# Side-chain swaps in a minibinder against a Flavobacterium DUF1508 protein

The target is a DUF1508 domain-containing protein from Flavobacterium.

Target sequence: MGKFVTTKKPCGKYQVILKSKAGNILLLSSEYTAKISCKKTIELLRIYSQDADKYQKKTTVDWEFYFYLKSKNGQTIGTSPKYLSTFSREQVIERIKKTAPLADVEDLS

Starting binder sequence: NISISRFMVAVATRGMKITEKLIGKVAEKMKEVGEDNDELFWANVKLWSVLGFLQHLKGKNEEAIRRNQ

The predicted pose of the binder on its target:
């Protein structure tokens, strides 16, 4: 089972990372000044990861494929790593859908 | 240089063939041990990304060859 990991970055801001069981990064949240924002973001990630319309797919000028996950108000709540195949990106989206609803929370901040 | 581009097409083509075989082997193992296996899932994600890179590399060099003919 994957997990949400809350970390405090050197800059002092907090970030949530959704990790697979093996520790691979599935999604990185925005950075927040308050830790309570991370707790709220986790719940939004559980909800909106289930809505295909909330995944905004992106391609860089160097043909890297990634995506943003959006909340209902259009706020970006998560960003994926970059992949070199659209198929890899789609596979990770499906894994997020399976992982996010029930993933445990680990607070390392 | 068209000579380098032809070499790169050959390298990418061979690499794609090998990668496709590995994708197939990982897919077979996932059916055997379960689609939820995280290590095999990530191997599959990485192999598809390698294939995507090689397809792009091949295409760029094929275009360079066409422009110099």
């Amino acid at each position: 089972m994957g997990k949400f990991v809350t970390t405090k970055k050197p800059c002092g801001k907090y970030q949530v990372i959704l990790k697979s069981k093996a520790g691979n990064i599935l999604l990185l949240s925005s950075e927040y000044t308050a830790k309570i924002s991370c707790k709220k973001t986790i719940e939004l990630l559980r909800i909106y990861s289930q809505d295909a319309d909330k995944y905004q797919k992106k391609t860089t000028v160097d043909w890297e494929f990634y995506f943003y996950l959006k909340s209902k108000n259009g706020q970006t709540i998560g960003t994926s790593p970059k992949y070199l195949s659209t198929f890899s990106r789609e596979q990770v989206i499906e894994r997020i859908k399976k992982t996010a609803p029930l993933a445990d929370v680990e607070d390392l901040s | 240089n068209i000579s380098i581009s032809r070499f790169m097409v050959a390298v990418a083509t061979r690499g794609m063939k090998i990668t496709e075989k590995l994708i197939g082997k990982v897919a077979e193992k996932m059916k055997e041990v379960g689609e939820d296996n995280d290590e095999l899932f990530w191997a599959n994600v990485k192999l598809w990304s390698v294939l995507g890179f090689l397809q792009h590399l091949k295409g760029k060099n094929e275009e360079a060859i066409r422009r110099n003919q």

All structures and outcomes here are computed predictions, and none has been tested by experiment.

## The second helix and the loop leading into it

The first variant puts histidine in place of Val45 in the binder's second helix, and the predicted result is reduced binding. Valine rests against the target's Tyr83 and Val92, while its backbone forms a hydrogen bond with target Ser88. Histidine still touches Tyr83 and Ser88 and finds a hydrogen bond to target Gln91, but it gives up Val92 and the backbone bond.

Farther away, binder Glu35 loses its backbone hydrogen bond to target Arg95, and binder Asp38 loses its bonds to target Ser20 and Ala22. This suggests that the larger side chain shifts the binder out of position. The starting design remains the reference, meaning the best design so far, on which each new swap is made.

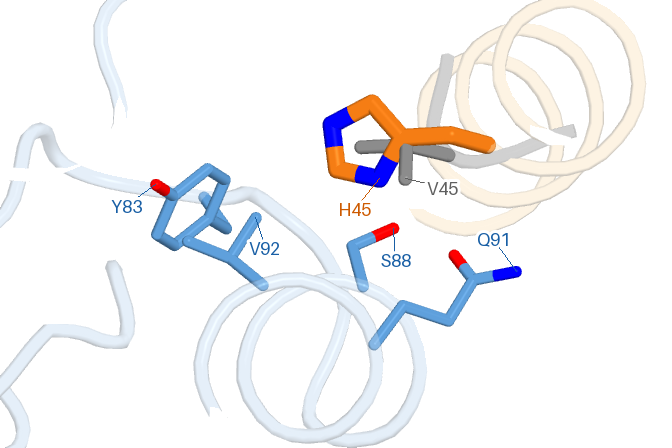
Histidine (orange) in place of binder Val45 (gray), with target Tyr83, Ser88, Gln91 and Val92 in blue. These views use one predicted model apiece and draw its polar contacts as dashes; the description keeps to bonds found in a majority of the models.

When aspartate in place of Phe41 is set against the reference, the predicted advantage goes to the reference by a wide margin. The phenylalanine ring, also on the second helix, lies against target Gln91 and Arg95. With aspartate, the binder cannot be placed reliably on the target. An acid beside an arginine may look attractive, but the likely need here is a broad nonpolar surface to cover the carbon stems of those target side chains.

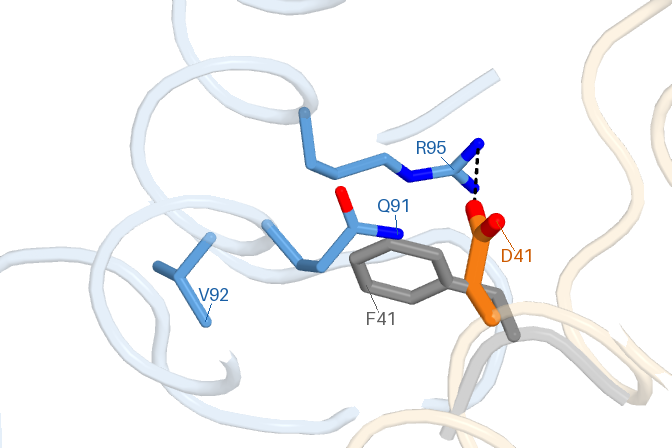
Aspartate in place of binder Phe41, beside target Gln91, Val92 and Arg95.

What tryptophan in place of Asp38 does to predicted binding is weaken it sharply. From the early part of the second helix, aspartate makes a salt bridge with target Arg95. It also reaches a target loop, where it hydrogen-bonds to Ser20 and the backbone of Ala22. The variant yields no dependable bound arrangement, presumably because a bulky neutral ring cannot stand in for a compact, charged acceptor of hydrogen bonds.

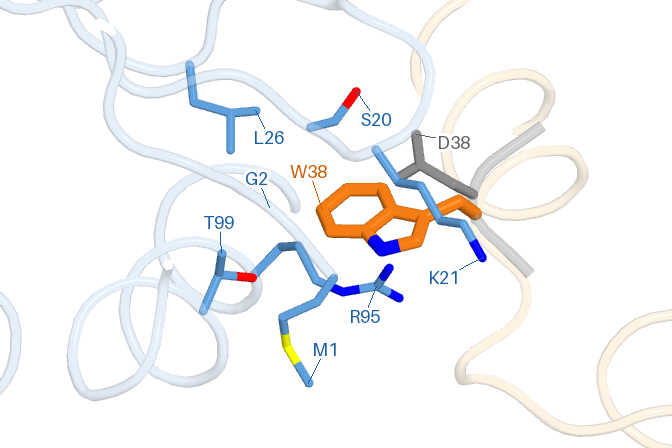
Tryptophan in place of binder Asp38, with target residues including Ser20, Lys21, Leu26 and Arg95.

With lysine in place of Asp36, the binder is expected to hold far more loosely than the reference. This aspartate sits in the loop before the second helix and only grazes target Arg95 and Lys98, yet the swap leaves the binder's position uncertain. Both target residues are positively charged, so reversing the charge plausibly turns attraction into repulsion. Charges can act on each other without close packing.

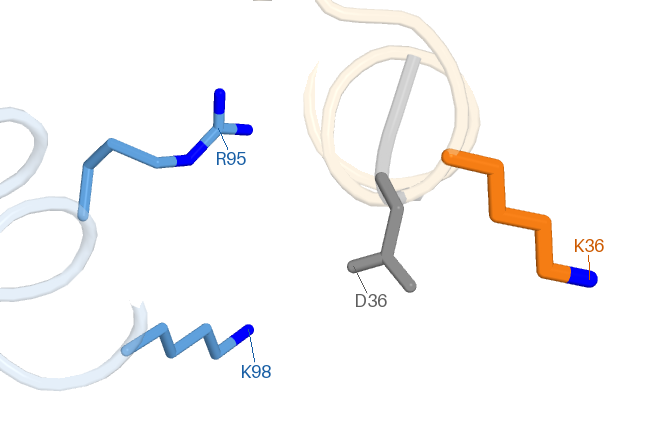
Lysine in place of binder Asp36, near target Arg95 and Lys98.

## Nonpolar side chains along the second helix

According to the model, tyrosine in place of Phe53 likely has no real effect on binding. Phenylalanine leans on target Leu84, whereas tyrosine, with its added hydroxyl, only brushes it. Loosening this contact appears to cost little, which suggests that it is a minor part of the interface. The reference keeps phenylalanine.

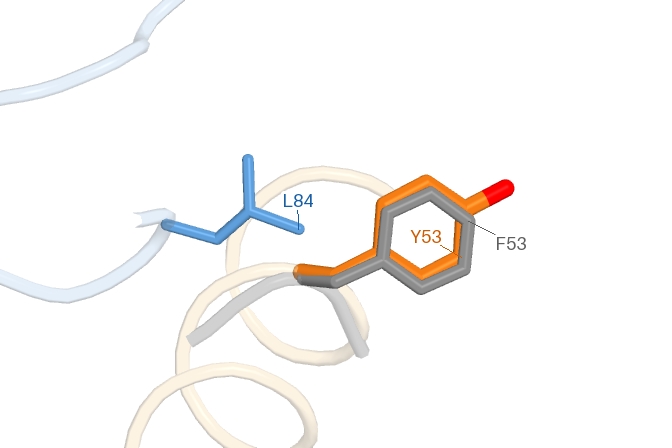
Tyrosine in place of binder Phe53, next to target Leu84.

Swapping in methionine in place of Trp42 is predicted to leave an about equally good binder. Tryptophan hydrogen-bonds to target Ser20 and Asn24 and nestles against them, as well as against Leu26 and Val92. Methionine retains only a contact with Asn24, so the contacts do not explain the tie. Perhaps a flexible, nonpolar side chain suits this partly hydrophobic patch well enough. The swap is not carried forward.

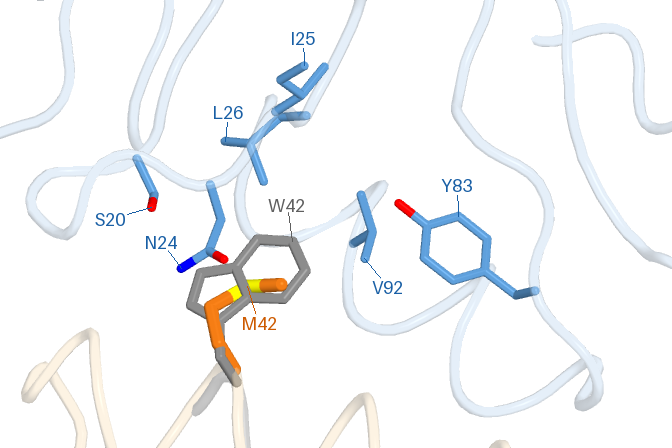
Methionine in place of binder Trp42, with target residues including Ser20, Asn24, Leu26 and Val92.

Next comes tyrosine in place of Val45, and the prediction is greatly reduced binding. Valine fits against target Tyr83 and Val92, but with tyrosine no trustworthy complex emerges. Both histidine and tyrosine do worse here, and the larger ring costs more, so a reasonable inference is that the space suits only a small side chain.

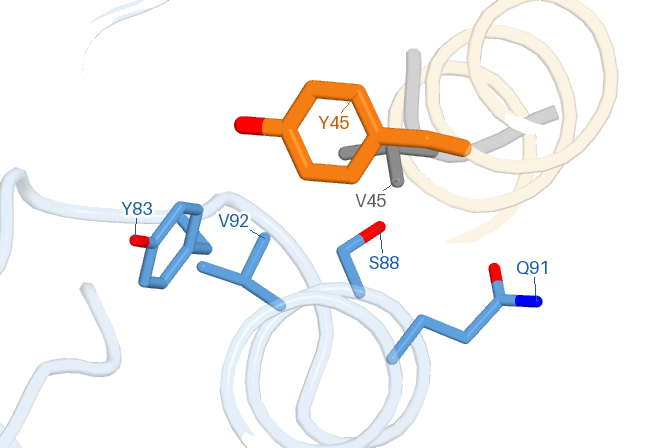
Tyrosine in place of binder Val45, among target Tyr83, Ser88, Gln91 and Val92.

## The first helix

Comparing histidine in place of Ser3 with the reference gives the predicted advantage to the variant. The position is near the binder's amino terminus, and neither side chain keeps up any contact with the target, so the interface offers no explanation. An effect on the binder's own fold is possible, though unproven. His3 is carried forward, and this variant becomes the reference.

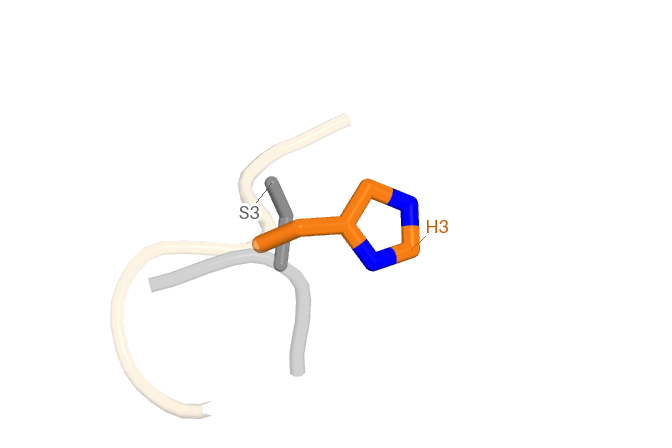
Histidine in place of binder Ser3, with no target residue near enough to be drawn.

## Facing the target's helix and neighbouring loops

The computed effect of asparagine in place of Trp48 is to weaken binding. Both side chains reach from the binder's second helix to Phe87 on the target's helix, and in the variant binder Val45 also picks up a contact with target Gln91. A small polar amide probably covers an aromatic ring less effectively than tryptophan does. A contact can therefore survive a swap and still lose value.

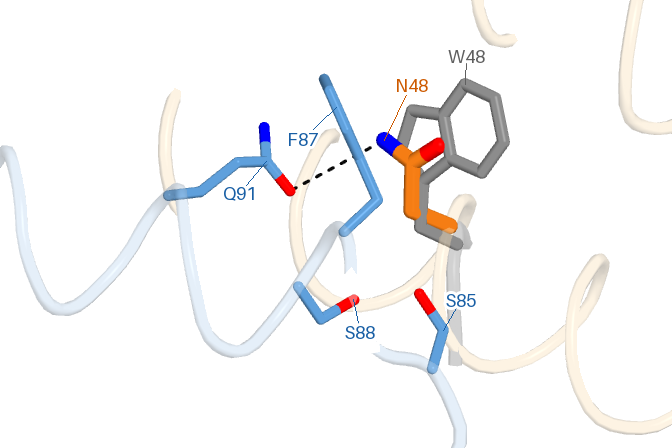
Asparagine in place of binder Trp48, near target Ser85, Phe87, Ser88 and Gln91.

For glutamine in place of Trp42, the modelled outcome is a binder likely looser than the reference. Here tryptophan hydrogen-bonds to target Ser20 and lies against Ser20, Asn24, Leu26 and Val92, while glutamine touches only Asn24. Methionine has that same reduced footprint without the penalty, albeit on the earlier reference. Since the two are similar in length, the difference may be that glutamine's polar amide is less at home near target Leu26 and Val92.

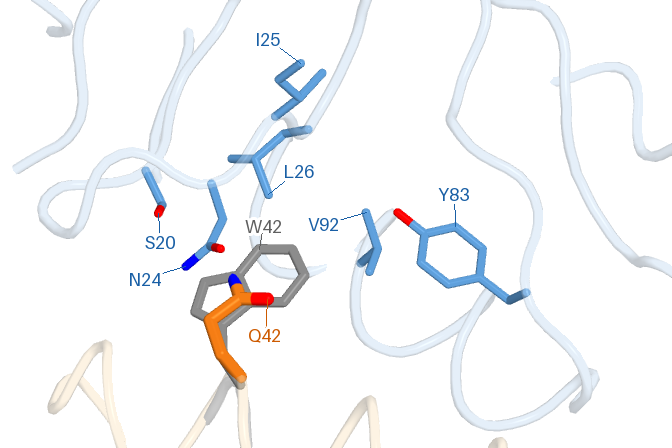
Glutamine in place of binder Trp42, with target residues including Ser20, Asn24, Leu26 and Val92.

The model indicates that serine in place of Asp38 likely diminishes binding a great deal. The reference's aspartate touches target Lys21 and Ala22, and keeps its hydrogen bonds to that loop and its salt bridge to target Arg95. With serine, the binding geometry is unresolved. Serine is small and polar, so crowding is an unlikely cause; it more probably lacks the necessary charge and reach.

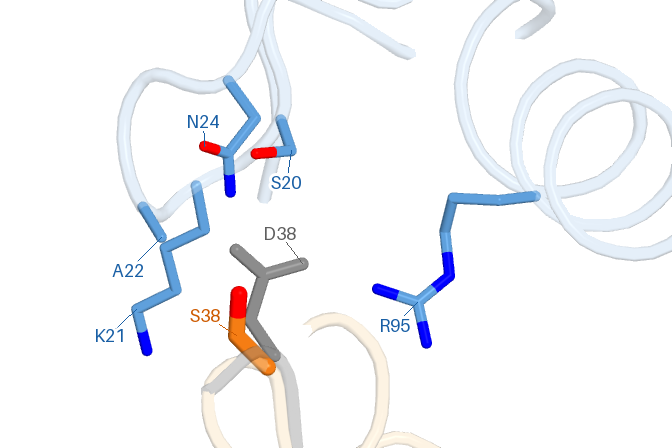
Serine in place of binder Asp38, beside target Ser20, Lys21, Ala22, Asn24 and Arg95.

Putting tyrosine in place of Asp38 is expected to leave a much weaker binder. Again there is no reliable complex from which to read new contacts. Tyrosine can form hydrogen bonds, but its hydroxyl sits at the far end of an uncharged ring, which seems ill suited to linking target Ser20, Ala22 and Arg95 as aspartate does.

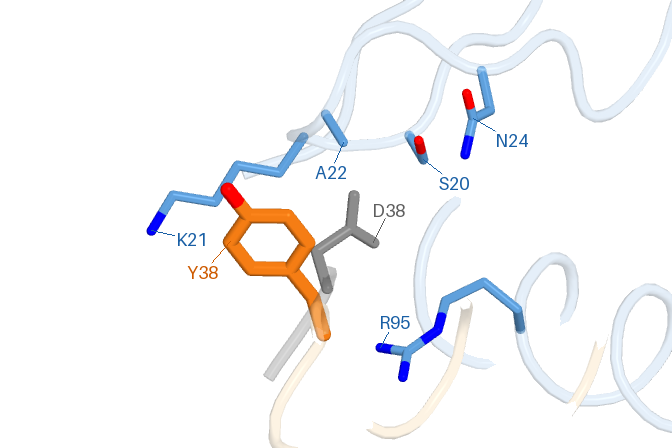
Tyrosine in place of binder Asp38, beside target Ser20, Lys21, Ala22, Asn24 and Arg95.

The next variant has asparagine in place of Ser49, and the predicted result is enhanced binding. Serine, on the second helix, sits against target Leu84 and hydrogen-bonds to target Ser88 through both its side chain and its backbone. Asparagine preserves all of this and adds a hydrogen bond to the backbone of Leu84. The gain plausibly comes from the longer amide reaching a loop backbone that serine leaves unengaged. Asn49 joins His3 in the new reference.

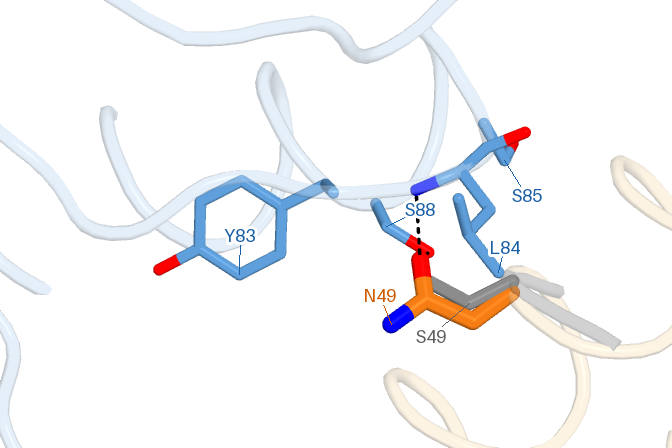
Asparagine in place of binder Ser49, with target Tyr83, Leu84, Ser85 and Ser88.

Between leucine in place of Asp38 and the reference, the prediction strongly favors the reference. Leucine touches target Lys21 and Arg95, but the salt bridge and the hydrogen bonds to target Ser20 and Ala22 are gone. Binder Trp42 also loses its hydrogen bond to Ser20. Leucine branches much as aspartate does, so the result suggests that shape cannot substitute for the carboxylate's chemistry.

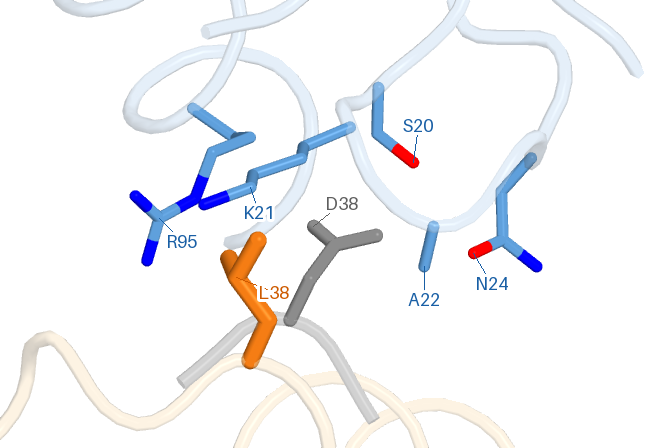
Leucine in place of binder Asp38, beside target Ser20, Lys21, Ala22, Asn24 and Arg95.

What tryptophan in place of Asp38 does, now alongside His3 and Asn49, is again to weaken predicted binding severely. This time the ring can be placed, lying against target Ser20, Leu26 and Arg95 with none of aspartate's polar bonds. Binder Trp42 loses its hydrogen bond to Ser20 and its contacts with Ser20 and target Val92. The new ring appears to crowd its neighbour as well as removing the charge.

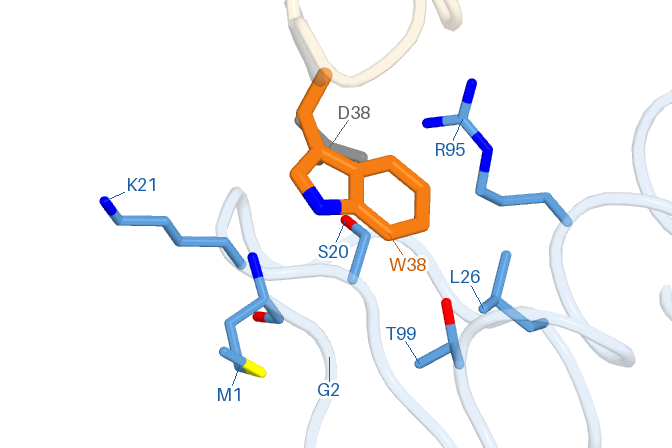
Tryptophan in place of binder Asp38, with target residues including Ser20, Lys21, Leu26 and Arg95.

Asparagine in place of Trp48, repeated on the current reference, gives a binder that is likely looser in the model. As before, the contact with target Phe87 persists and binder Val45 gains one with target Gln91. Seeing the same result on both references supports the idea that the broad aromatic surface matters, and Trp48 stays.

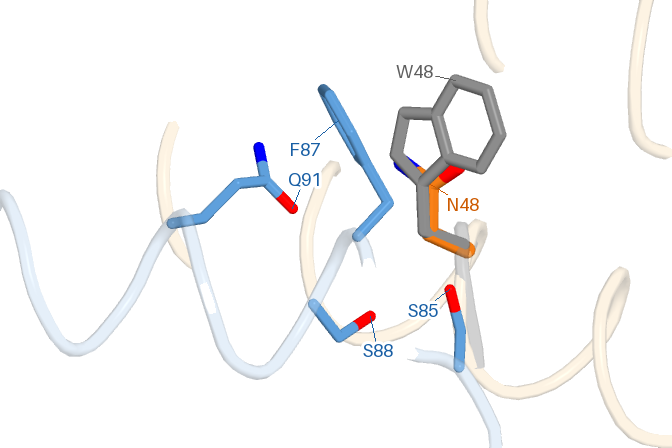
Asparagine in place of binder Trp48, near target Ser85, Phe87, Ser88 and Gln91.

## The interface as a whole

The best design carries histidine in place of Ser3 and asparagine in place of Ser49. It is predicted to bind far better than the starting design, and its interface is modelled with confidence.

Final binder sequence: NIHISRFMVAVATRGMKITEKLIGKVAEKMKEVGEDNDELFWANVKLWNVLGFLQHLKGKNEEAIRRNQ

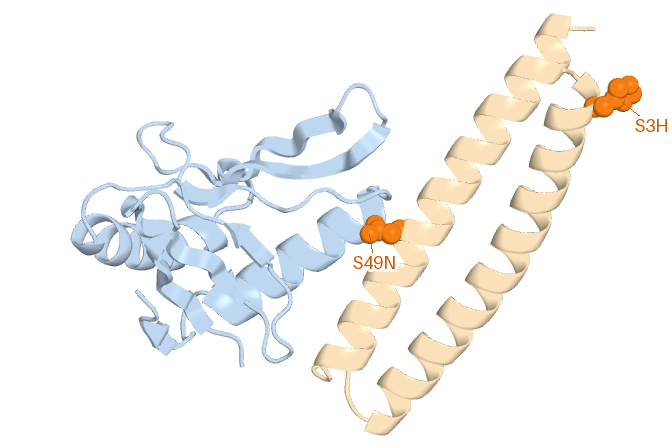
The whole final complex, with the target in pale blue, the binder in pale orange, and binder His3 and Asn49 as orange spheres.

The predictions favor a binder whose second helix carries the interface, with aspartate at position 38 linking the target's Arg95 to its loop at Ser20 and Ala22. Every replacement tried there, whether small, aliphatic or aromatic, does far worse. Along the same helix, they favor phenylalanine at 41 against target Gln91 and Arg95, compact valine at 45 against Tyr83, tryptophan at 48 against Phe87, and asparagine at 49 bonding to Ser88 and the Leu84 backbone.

Binder position 42 appears to need a sizeable nonpolar side chain, either tryptophan or methionine, while 53 accepts phenylalanine or tyrosine. Histidine is favored at 3 for reasons the contacts do not reveal. Binder Glu35 and His56 meet target Arg95 and Trp63 respectively, but no variant tests them. The swaps to avoid, by these predictions, are a positive charge at 36, loss of the carboxylate at 38, an acid at 41, a ring at 45, and a polar amide at 42 or 48.